# A nanobody against a helical face of a sigma-70 factor

The site posed a problem of mixed chemistry. Its helices displayed aromatic and aliphatic side chains among many carboxylates, so a binder had to cover nonpolar surface without stranding the neighbouring charges. The target was an RNA polymerase sigma-70 factor from Bacteroidaceae, possibly a single domain of it, and the binder was a nanobody. Every structure here was computed, and every verdict on binding came from a predicted score for the interface, never from a measurement.

Target sequence: MFKTSELEELFKENYDALCMFSMHYVEGFEAAEDIVMDSFSKLYEKVSAGEKIVSPKLYLYQMTKNASIDYVRKKLNLSPIVWRVPSGCLKPRWMS

Starting nanobody: EVQLVESGGGLVQAGGSLRLSCVASGITLGNGFLAWYRQPPGNERDWVATIFLSAERYADSVKGRFTVSRDNAKNTLYLQMNSLEPEDTATYYCWDYANRIWGQGTLVTVSS

The predicted pose of the binder on its target:
């Protein structure tokens, strides 16, 4: 059974690759890091709660992909007042 | 009832050091994912460092200068900041990923 003690090794081995994967979707390295950290934290919560995770690496990639797409969608849907695209974005979003 | 309280901020000369503390009450930090973030004046919040079990990760801008650690007996997360630069001026926050809770922040000002 996959245990919380095995998560440290998974984190060390896969962190950089997951960040590179997230950067296929998001343009900021720090945004990618934040998404990947959140994905690992969610996996930790599930394993700590006793959930069986059959393929933790695949699960991480799926969570990271979904979170990356959500991040991009939220940036594209910003209103002029509340969710506007920040000044100084280096690259246009898909729909800019 | 549940809260994270940061302390240890202040005014320091460039090249100096500070140690920030984040004390949790109402929850146990344990060995889960914990992080430091910072918000420079007039800017967005930036990730600084994360600790999970014995694993540590750092933003490139702070590698080699900052060290994250935790003391489970004191329910406290630490950030040791050395070789401080004016660009490190920010309000520093601790973040508990498991409970989705921020601290109130502690201001660090680095003068040249």
């Amino acid at each position: 059974m996959f245990k919380t003690s095995e998560l440290e090794e998974l984190f060390k081995e896969n962190y950089d690759a997951l960040c590179m994967f997230s950067m296929h979707y998001v343009e900021g390295f720090e945004a990618a890091e934040d998404i990947v950290m959140d994905s690992f934290s969610k996996l930790y919560e599930k394993v700590s709660a006793g959930e069986k995770i059959v393929s933790p690496k695949l699960y991480l990639y799926q969570m990271t992909k979904n979170a990356s797409i959500d991040y991009v969608r939220k940036k594209l849907n910003l209103s002029p007042i509340v969710w506007r695209v920040p000044s100084g974005c280096l690259k246009p979003r898909w729909m800019s | 009832e549940v809260q994270l309280v940061e302390s240890g901020g202040g005014l320091v000369q460039a090249g100096g050091s500070l140690r920030l503390s984040c004390v949790a009450s109402g929850i146990t930090l344990g060995n889960g994912f914990l992080a430091w973030y910072r918000q420079p004046p007039g800017n967005e919040r930036d990730w600084v460092a994360t600790i999970f079990l014995s694993a540590e990760r750092y933003a490139d801008s702070v590698k080699g200068r900052f060290t994250v650690s935790r003391d489970n007996a004191k329910n406290t997360l630490y950030l040791q900041m050395n070789s401080l630069e004016p660009e490190d001026t920010a309000t520093y926050y601790c973040w508990d990923y498991a409970n989705r809770i921020w601290g109130q922040g502690t201001l660090v000002t680095v003068s040249s």

Residues are numbered sequentially along each chain, without an antibody numbering scheme. All edits were made in the binder. Each mutant was built on, and compared with, the best design so far, called the reference, which at first was the starting nanobody.

Mutant 1. L53N/R100Y changed a CDR2 leucine that lay against target E8 and a CDR3 arginine that paired with target D38, close to the like charge of K42. The mutant scored below the reference. It could not be placed reliably on the target. Losing a nonpolar contact and a salt bridge together may have been responsible.

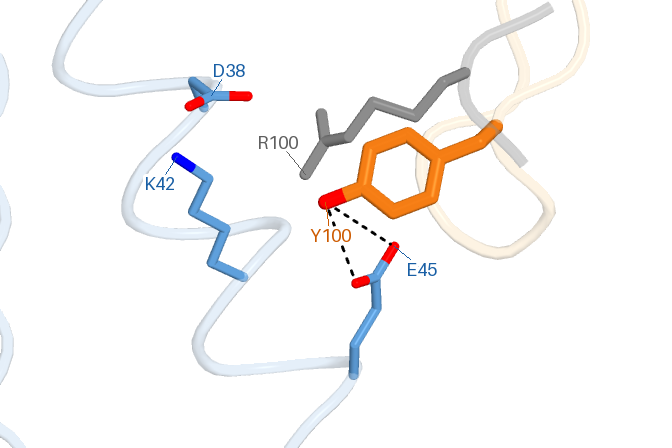
R100Y is shown near target D38, K42 and E45, with the old side chain gray, the new one orange and target residues blue, as in all close-ups. In every panel, a dashed line is a polar contact in that particular model; the text goes by what most predictions agree on, which may be fewer bonds.

Mutant 2. Y97N/R100K altered the same arginine and a CDR3 tyrosine that rested on target M37, D38 and S41. This pair scored above the reference and was carried forward. In a shifted pose, N97 still touched M37 and hydrogen-bonded to D38, while K100 kept the salt bridge without crowding K42. Binder L53 also reached target T4 and Y44. Better charge matching around D38 probably helped, though neither edit was tested alone.

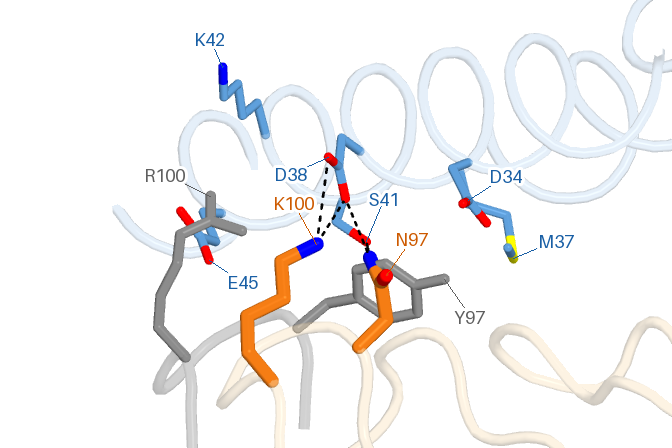
Y97N/R100K is shown with target D34, M37, D38, S41 and K42.

Mutant 3. F33L/L53D replaced the CDR1 ring that covered target F11, M37 and F40, and the leucine now lying on target T4, L7, E8 and Y44. The score fell far below the reference. No dependable pose emerged. An aspartate beside E8 would be expected to repel it, besides suiting the nonpolar neighbours poorly.

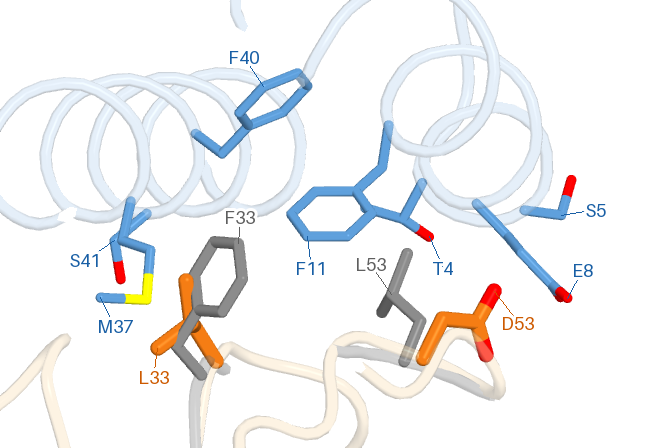
F33L/L53D is shown with target T4, E8, F11, M37 and F40.

Mutant 4. G32N/E56Q changed positions in CDR1 and CDR2 that had no lasting contact with the target. Scoring above the reference, the mutant took its place. N32 hydrogen-bonded to target E45 and to both side chain and backbone of S41, and it leaned on Y44. Q56 made no steady contact. The new bonds offered the clearest explanation, but removing a negative charge near an acidic surface may also have counted.

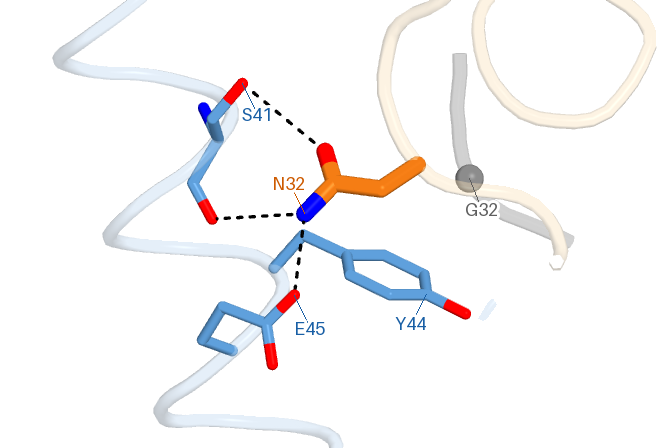
G32N is shown with target S41, Y44 and E45.

Mutant 5. F52Y/L53A edited adjacent CDR2 residues, F52 on target L7, F11 and Y44, and L53 on target T4, L7, E8 and Y44. It scored far below the reference. The prediction settled on no trustworthy pose, plausibly because a hydroxyl was added to a nonpolar patch just as much of the leucine's cover was removed.

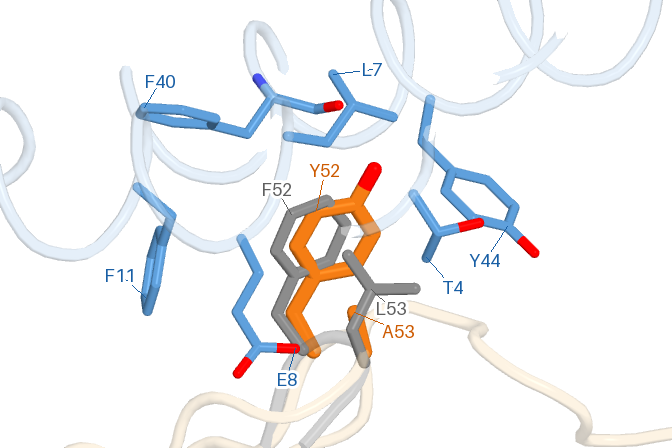
F52Y/L53A is overlaid on the reference pose, with target L7, E8, F11, F40 and Y44.

Mutant 6. N32G/L53I removed the asparagine bonded to target S41 and E45 and exchanged the leucine on target T4, L7, E8 and Y44 for its isomer. The result was a score below the reference. I53 kept all the leucine's partners, whereas G32 only grazed Y44. The missing hydrogen bonds were therefore the likelier cause.

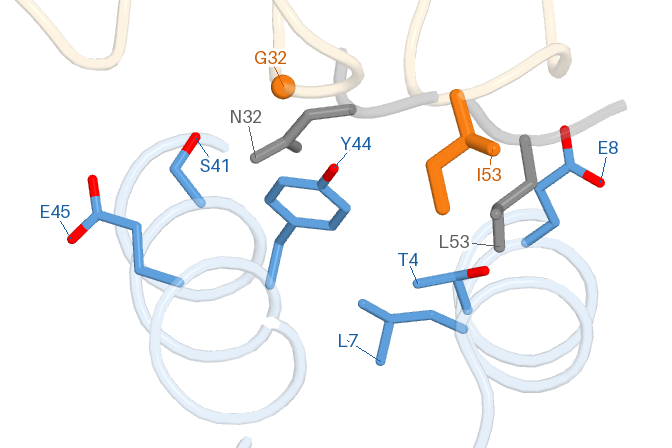
N32G/L53I is shown with target T4, L7, E8, S41, Y44 and E45.

Mutant 7. F52L/A55P replaced the ring on target L7, F11 and Y44, and a CDR2 alanine tucked against target E8, F11 and K12. This mutant landed far below the reference in score. Its position on the target was uncertain. Leucine offers less flat surface than phenylalanine, and proline may have distorted the loop.

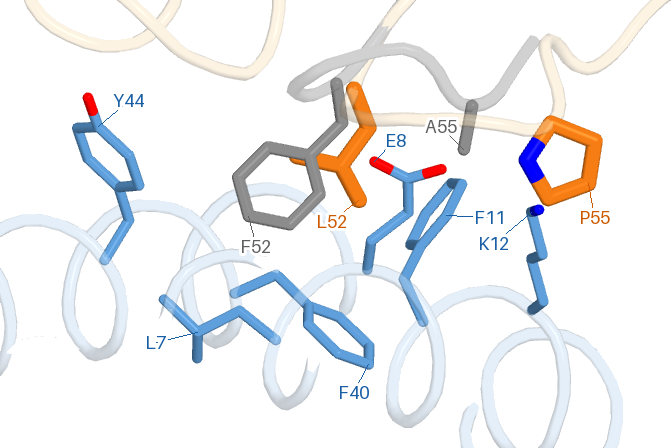
F52L/A55P is overlaid on the reference pose, with target L7, E8, F11, K12 and Y44.

Mutant 8. F33Y/A55V enlarged the ring on target F11, M37 and F40 and the alanine on target E8, F11 and K12. It scored about level with the reference, which was retained. V55 kept the alanine's partners, but Y33 touched only M37, and in the shifted pose binder R57 lost its salt bridge to target D16. The contacts did not explain why these losses cost so little.

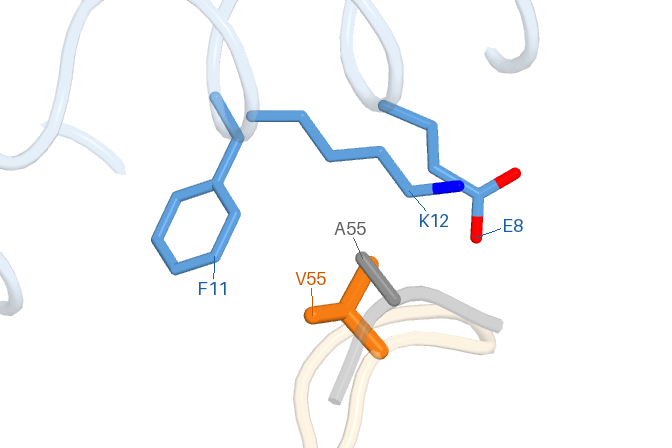
A55V is shown with target E8, F11 and K12.

Mutant 9. S54T/K100H changed a CDR2 serine, hydrogen-bonded to target E8 through backbone and side chain, and the lysine paired with target D38. The pair scored below the reference. T54 preserved both bonds, but H100 scarcely reached D38. Histidine is shorter and mostly uncharged, so the lost salt bridge probably accounted for the drop.

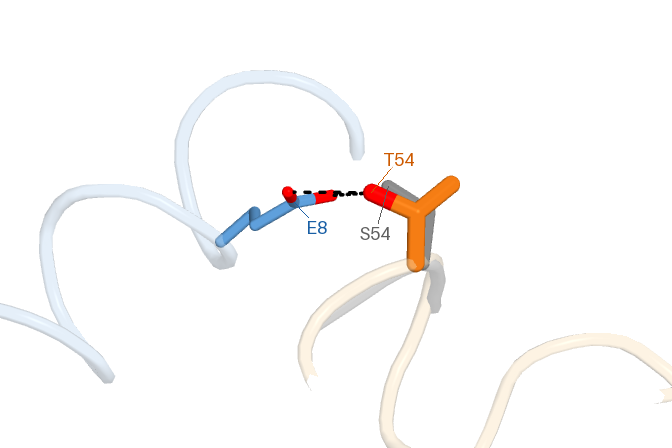
S54T is shown with target E8.

Mutant 10. F33Y/R57H edited the ring on target F11, M37 and F40 together with a CDR2 arginine that lay along target F11 and Y15 and paired with D16. Its score was far below the reference. No credible pose was found. Since F33Y had been tolerated in mutant 8, suspicion fell on histidine, which lacks arginine's reach and dependable charge.

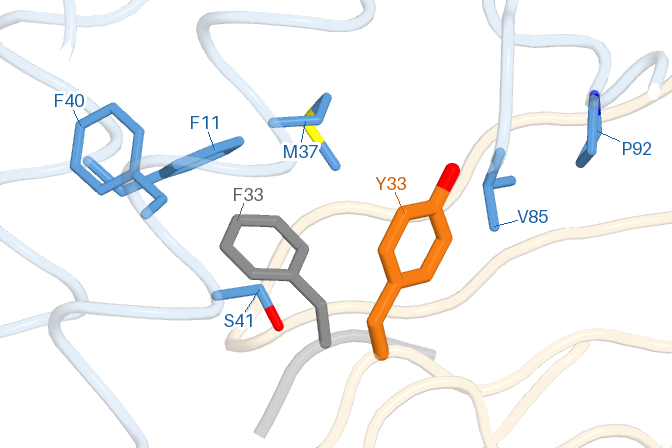
F33Y is shown with target F11, M37, F40 and S41.

Mutant 11. L53R/A55Y put long or bulky side chains in place of the leucine on target T4, L7, E8 and Y44 and the alanine on target E8, F11 and K12. The mutant scored far below the reference. It had no well-defined pose. Arginine might have paired with E8, but a charge beside L7 and a ring in the alanine's space presumably outweighed that.

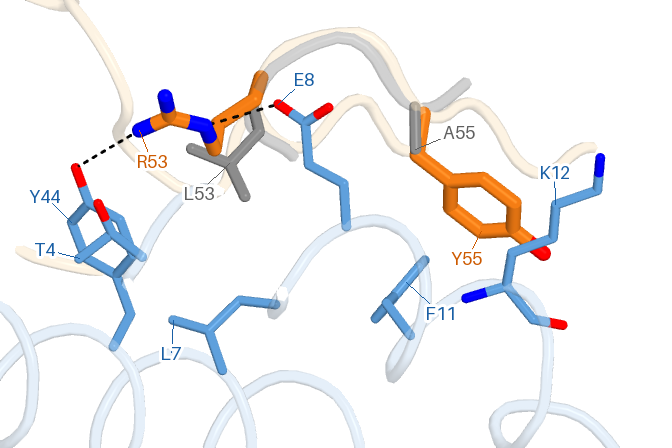
L53R/A55Y is shown with target T4, L7, E8, F11, K12 and Y44.

Mutant 12. L53G/A55N took the same two residues, both in contact with target E8, and stripped one of its side chain while making the other polar. Again the score lay far below the reference. The binder could not be positioned with confidence, which suggested that the loop relied on nonpolar contact here.

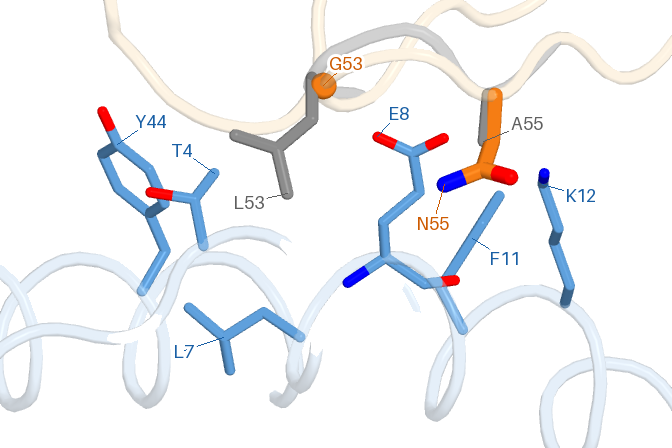
L53G/A55N is overlaid on the reference pose, with target T4, L7, E8, F11, K12 and Y44.

Mutant 13. F52E/A55L charged the position on target L7, F11 and Y44 and lengthened the alanine on target E8, F11 and K12. It scored below the reference. The binder adopted a different pose, with E52 touching target I69 and forming a salt bridge to K65, while L55 found no regular partner. The carboxylate was probably incompatible with the original nonpolar patch.

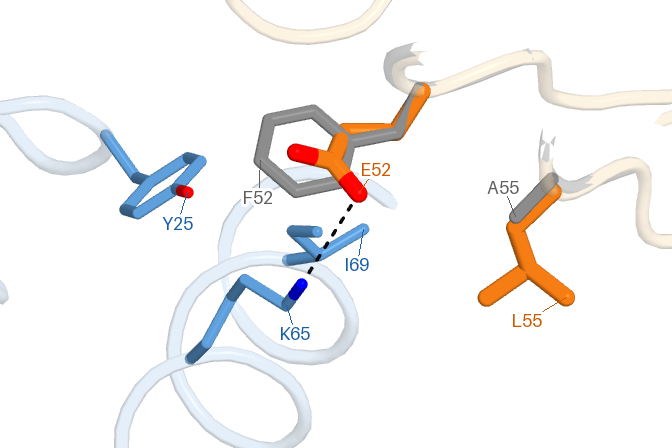
F52E/A55L is shown with the old binder overlaid on the new pose, near target Y25, K65 and I69.

Mutant 14. L29S/F33I changed two CDR1 residues, a leucine with no steady target contact and the ring on target F11, M37 and F40. This mutant scored far above the reference and succeeded it. S29 stayed clear of the target and I33 touched only M37. The pose shifted, bringing binder A35 onto target M37 and giving binder framework Y37 a hydrogen bond to target E33, while the bonds from N32 to target E45 and from the S54 side chain to target E8 lapsed. The β-branched isoleucine may have let the framework settle closer, although L29S could have contributed.

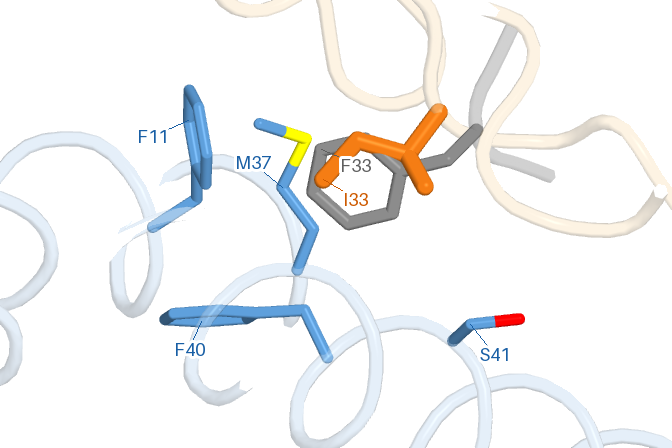
F33I is shown with target F11, M37, F40 and S41.

Mutant 15. G30Y/I33L/R57K altered a CDR1 glycine without steady contacts, the isoleucine on target M37, and the arginine on target F11, K12, Y15 and D16. Together they scored far below the reference. Y30 reached target Y44, L33 still met M37, and K57 kept the D16 salt bridge but left K12. The recently gained contacts of binder A35 and Y37 vanished, so poorer seating of the framework was a possible cause.

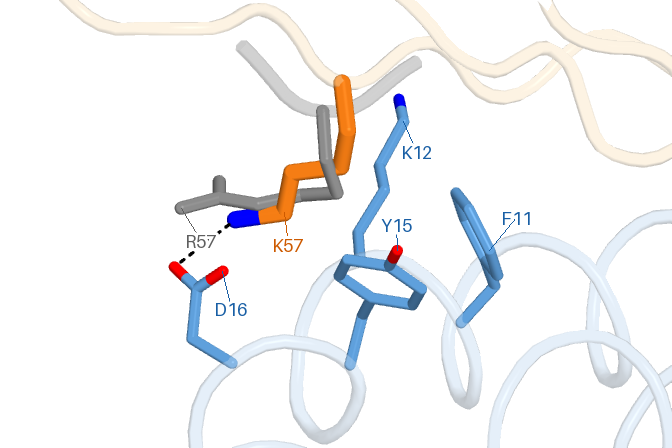
R57K is shown with target F11, K12, Y15 and D16.

Mutant 16. S54R/A98R placed arginines at the serine whose backbone bonded to target E8 and at a CDR3 alanine with no lasting contact. The score dropped far below the reference. R54 kept the backbone bond, and R98 formed a salt bridge with target E45. These contacts did not account for the fall, and the added ion pair was no guarantee of a better score.

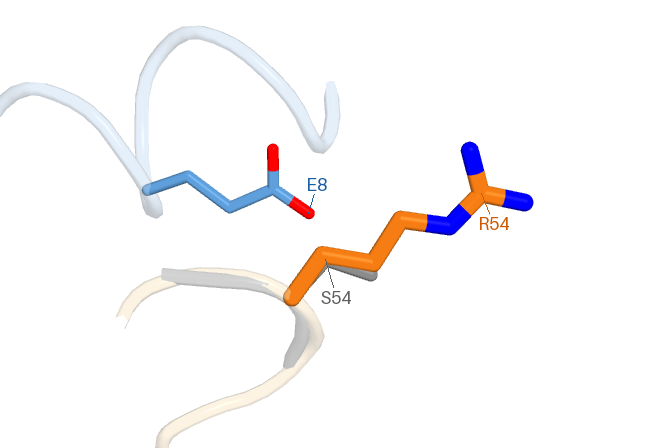
S54R is shown with target E8.

Mutant 17. I33M/T50N/F52Y changed the isoleucine on target M37, a CDR2 threonine on target F11 and M37, and the ring on target L7, F11, F40 and Y44. The mutant scored far below the reference. In a shifted pose M33 gained F11, but N50 lost M37, and Y52 gave up L7 and Y44 while gaining M37. Two more polar side chains probably suited this nonpolar centre poorly.

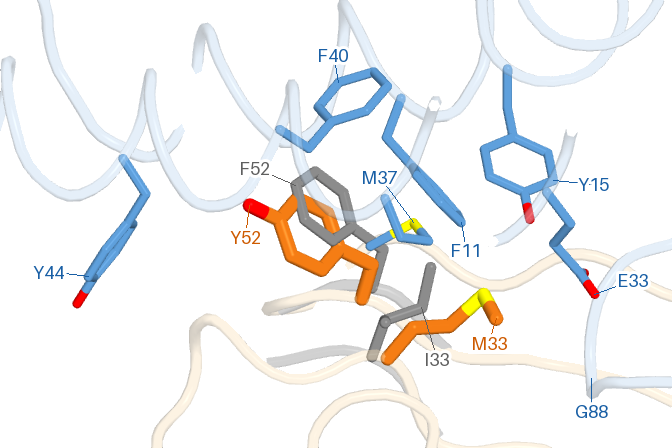
I33M/F52Y is shown with the old binder overlaid on the new pose, near target F11, Y15, M37, F40 and Y44.

Mutant 18. L53Y/N97H introduced rings at the leucine on target T4, L7, E8 and Y44 and at the asparagine that touched target M37 and bonded to D38. It too scored far below the reference. Y53 kept the same partners, while H97 lay on target D34, M37 and D38 and bonded to the backbone of D38. Binder R45 lost a salt bridge to target E30, and binder A35 left M37, suggesting that the added bulk disturbed the fit elsewhere.

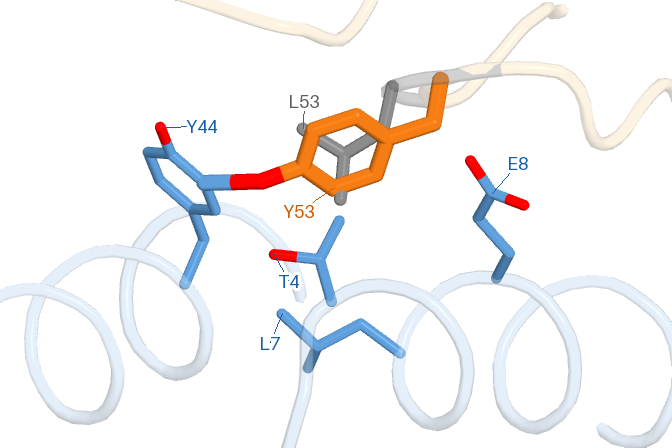
L53Y is shown with target T4, L7, E8 and Y44.

Mutant 19. L34S/S54R/Y58L combined edits at a CDR1 leucine and a CDR2 tyrosine, neither in steady contact, with one at the serine whose backbone bonded to target E8. This combination scored above the reference and was kept. S34 only brushed target M37, R54 retained the backbone bond, and L58 made no steady contact. Binder T50 gained target Y15 and a hydrogen bond to target E33, while F52 reached M37 as binder I33 and A35 left it. The benefit seemed to come from indirect repacking and could not be assigned to one edit. It also showed that R54 could be tolerated, pointing to A98R as the likelier liability in mutant 16.

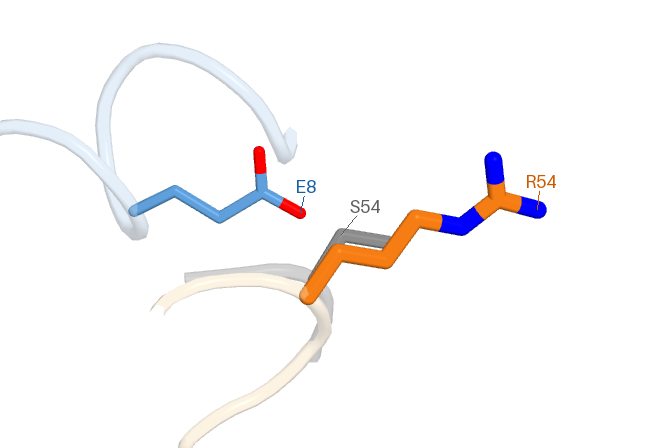
S54R is shown with target E8.

Mutant 19 was the best design overall. It carried L29S/G32N/F33I/L34S/S54R/E56Q/Y58L/Y97N/R100K and scored far above the starting nanobody, with a confidently predicted interface.

Final sequence: EVQLVESGGGLVQAGGSLRLSCVASGITSGNNISAWYRQPPGNERDWVATIFLRAQRLADSVKGRFTVSRDNAKNTLYLQMNSLEPEDTATYYCWDNANKIWGQGTLVTVSS

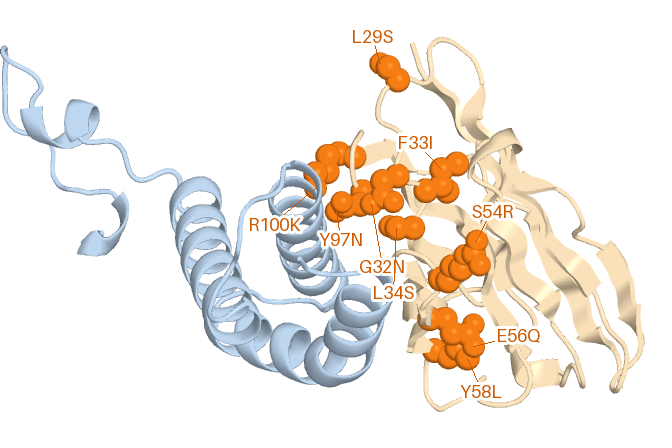
The whole final complex is shown with the target pale blue, the binder pale orange and side chains that differ from the start as orange spheres.

For this target, the predictions favored a nonpolar centre supplied by CDR2. Binder F52 covered target L7, F11, M37, F40 and Y44, L53 lay on target T4, L7, E8 and Y44, and a small residue at 55, alanine or perhaps valine, fitted against target E8, F11 and K12. Position 54 bonded to E8 through its backbone and allowed more freedom of side chain. At 33, isoleucine accompanied the large gain, although its own contact did not persist.

Around that centre, the predictions favored hydrogen-bond donors and positive charges matched to the target's carboxylates. Binder R57 paired with target D16, the compact amide of N97 and the charge of K100 met target D34 and D38, and binder T50 and Y37 bonded to target E33. Binder R45 paired with target E30, while W47 covered target Y15 and F29 and W95 bonded to target D34. Asparagine was preferred to glycine at 32.

The changes to avoid, judged mostly from combined edits, were replacing F52, making 53 tiny, polar, charged or aromatic, putting proline or anything larger or more polar than valine at 55, and substituting histidine at 57, 97 or 100. New contacts at the rim were not enough to improve predicted binding, and the seating of the whole nanobody appeared to matter more.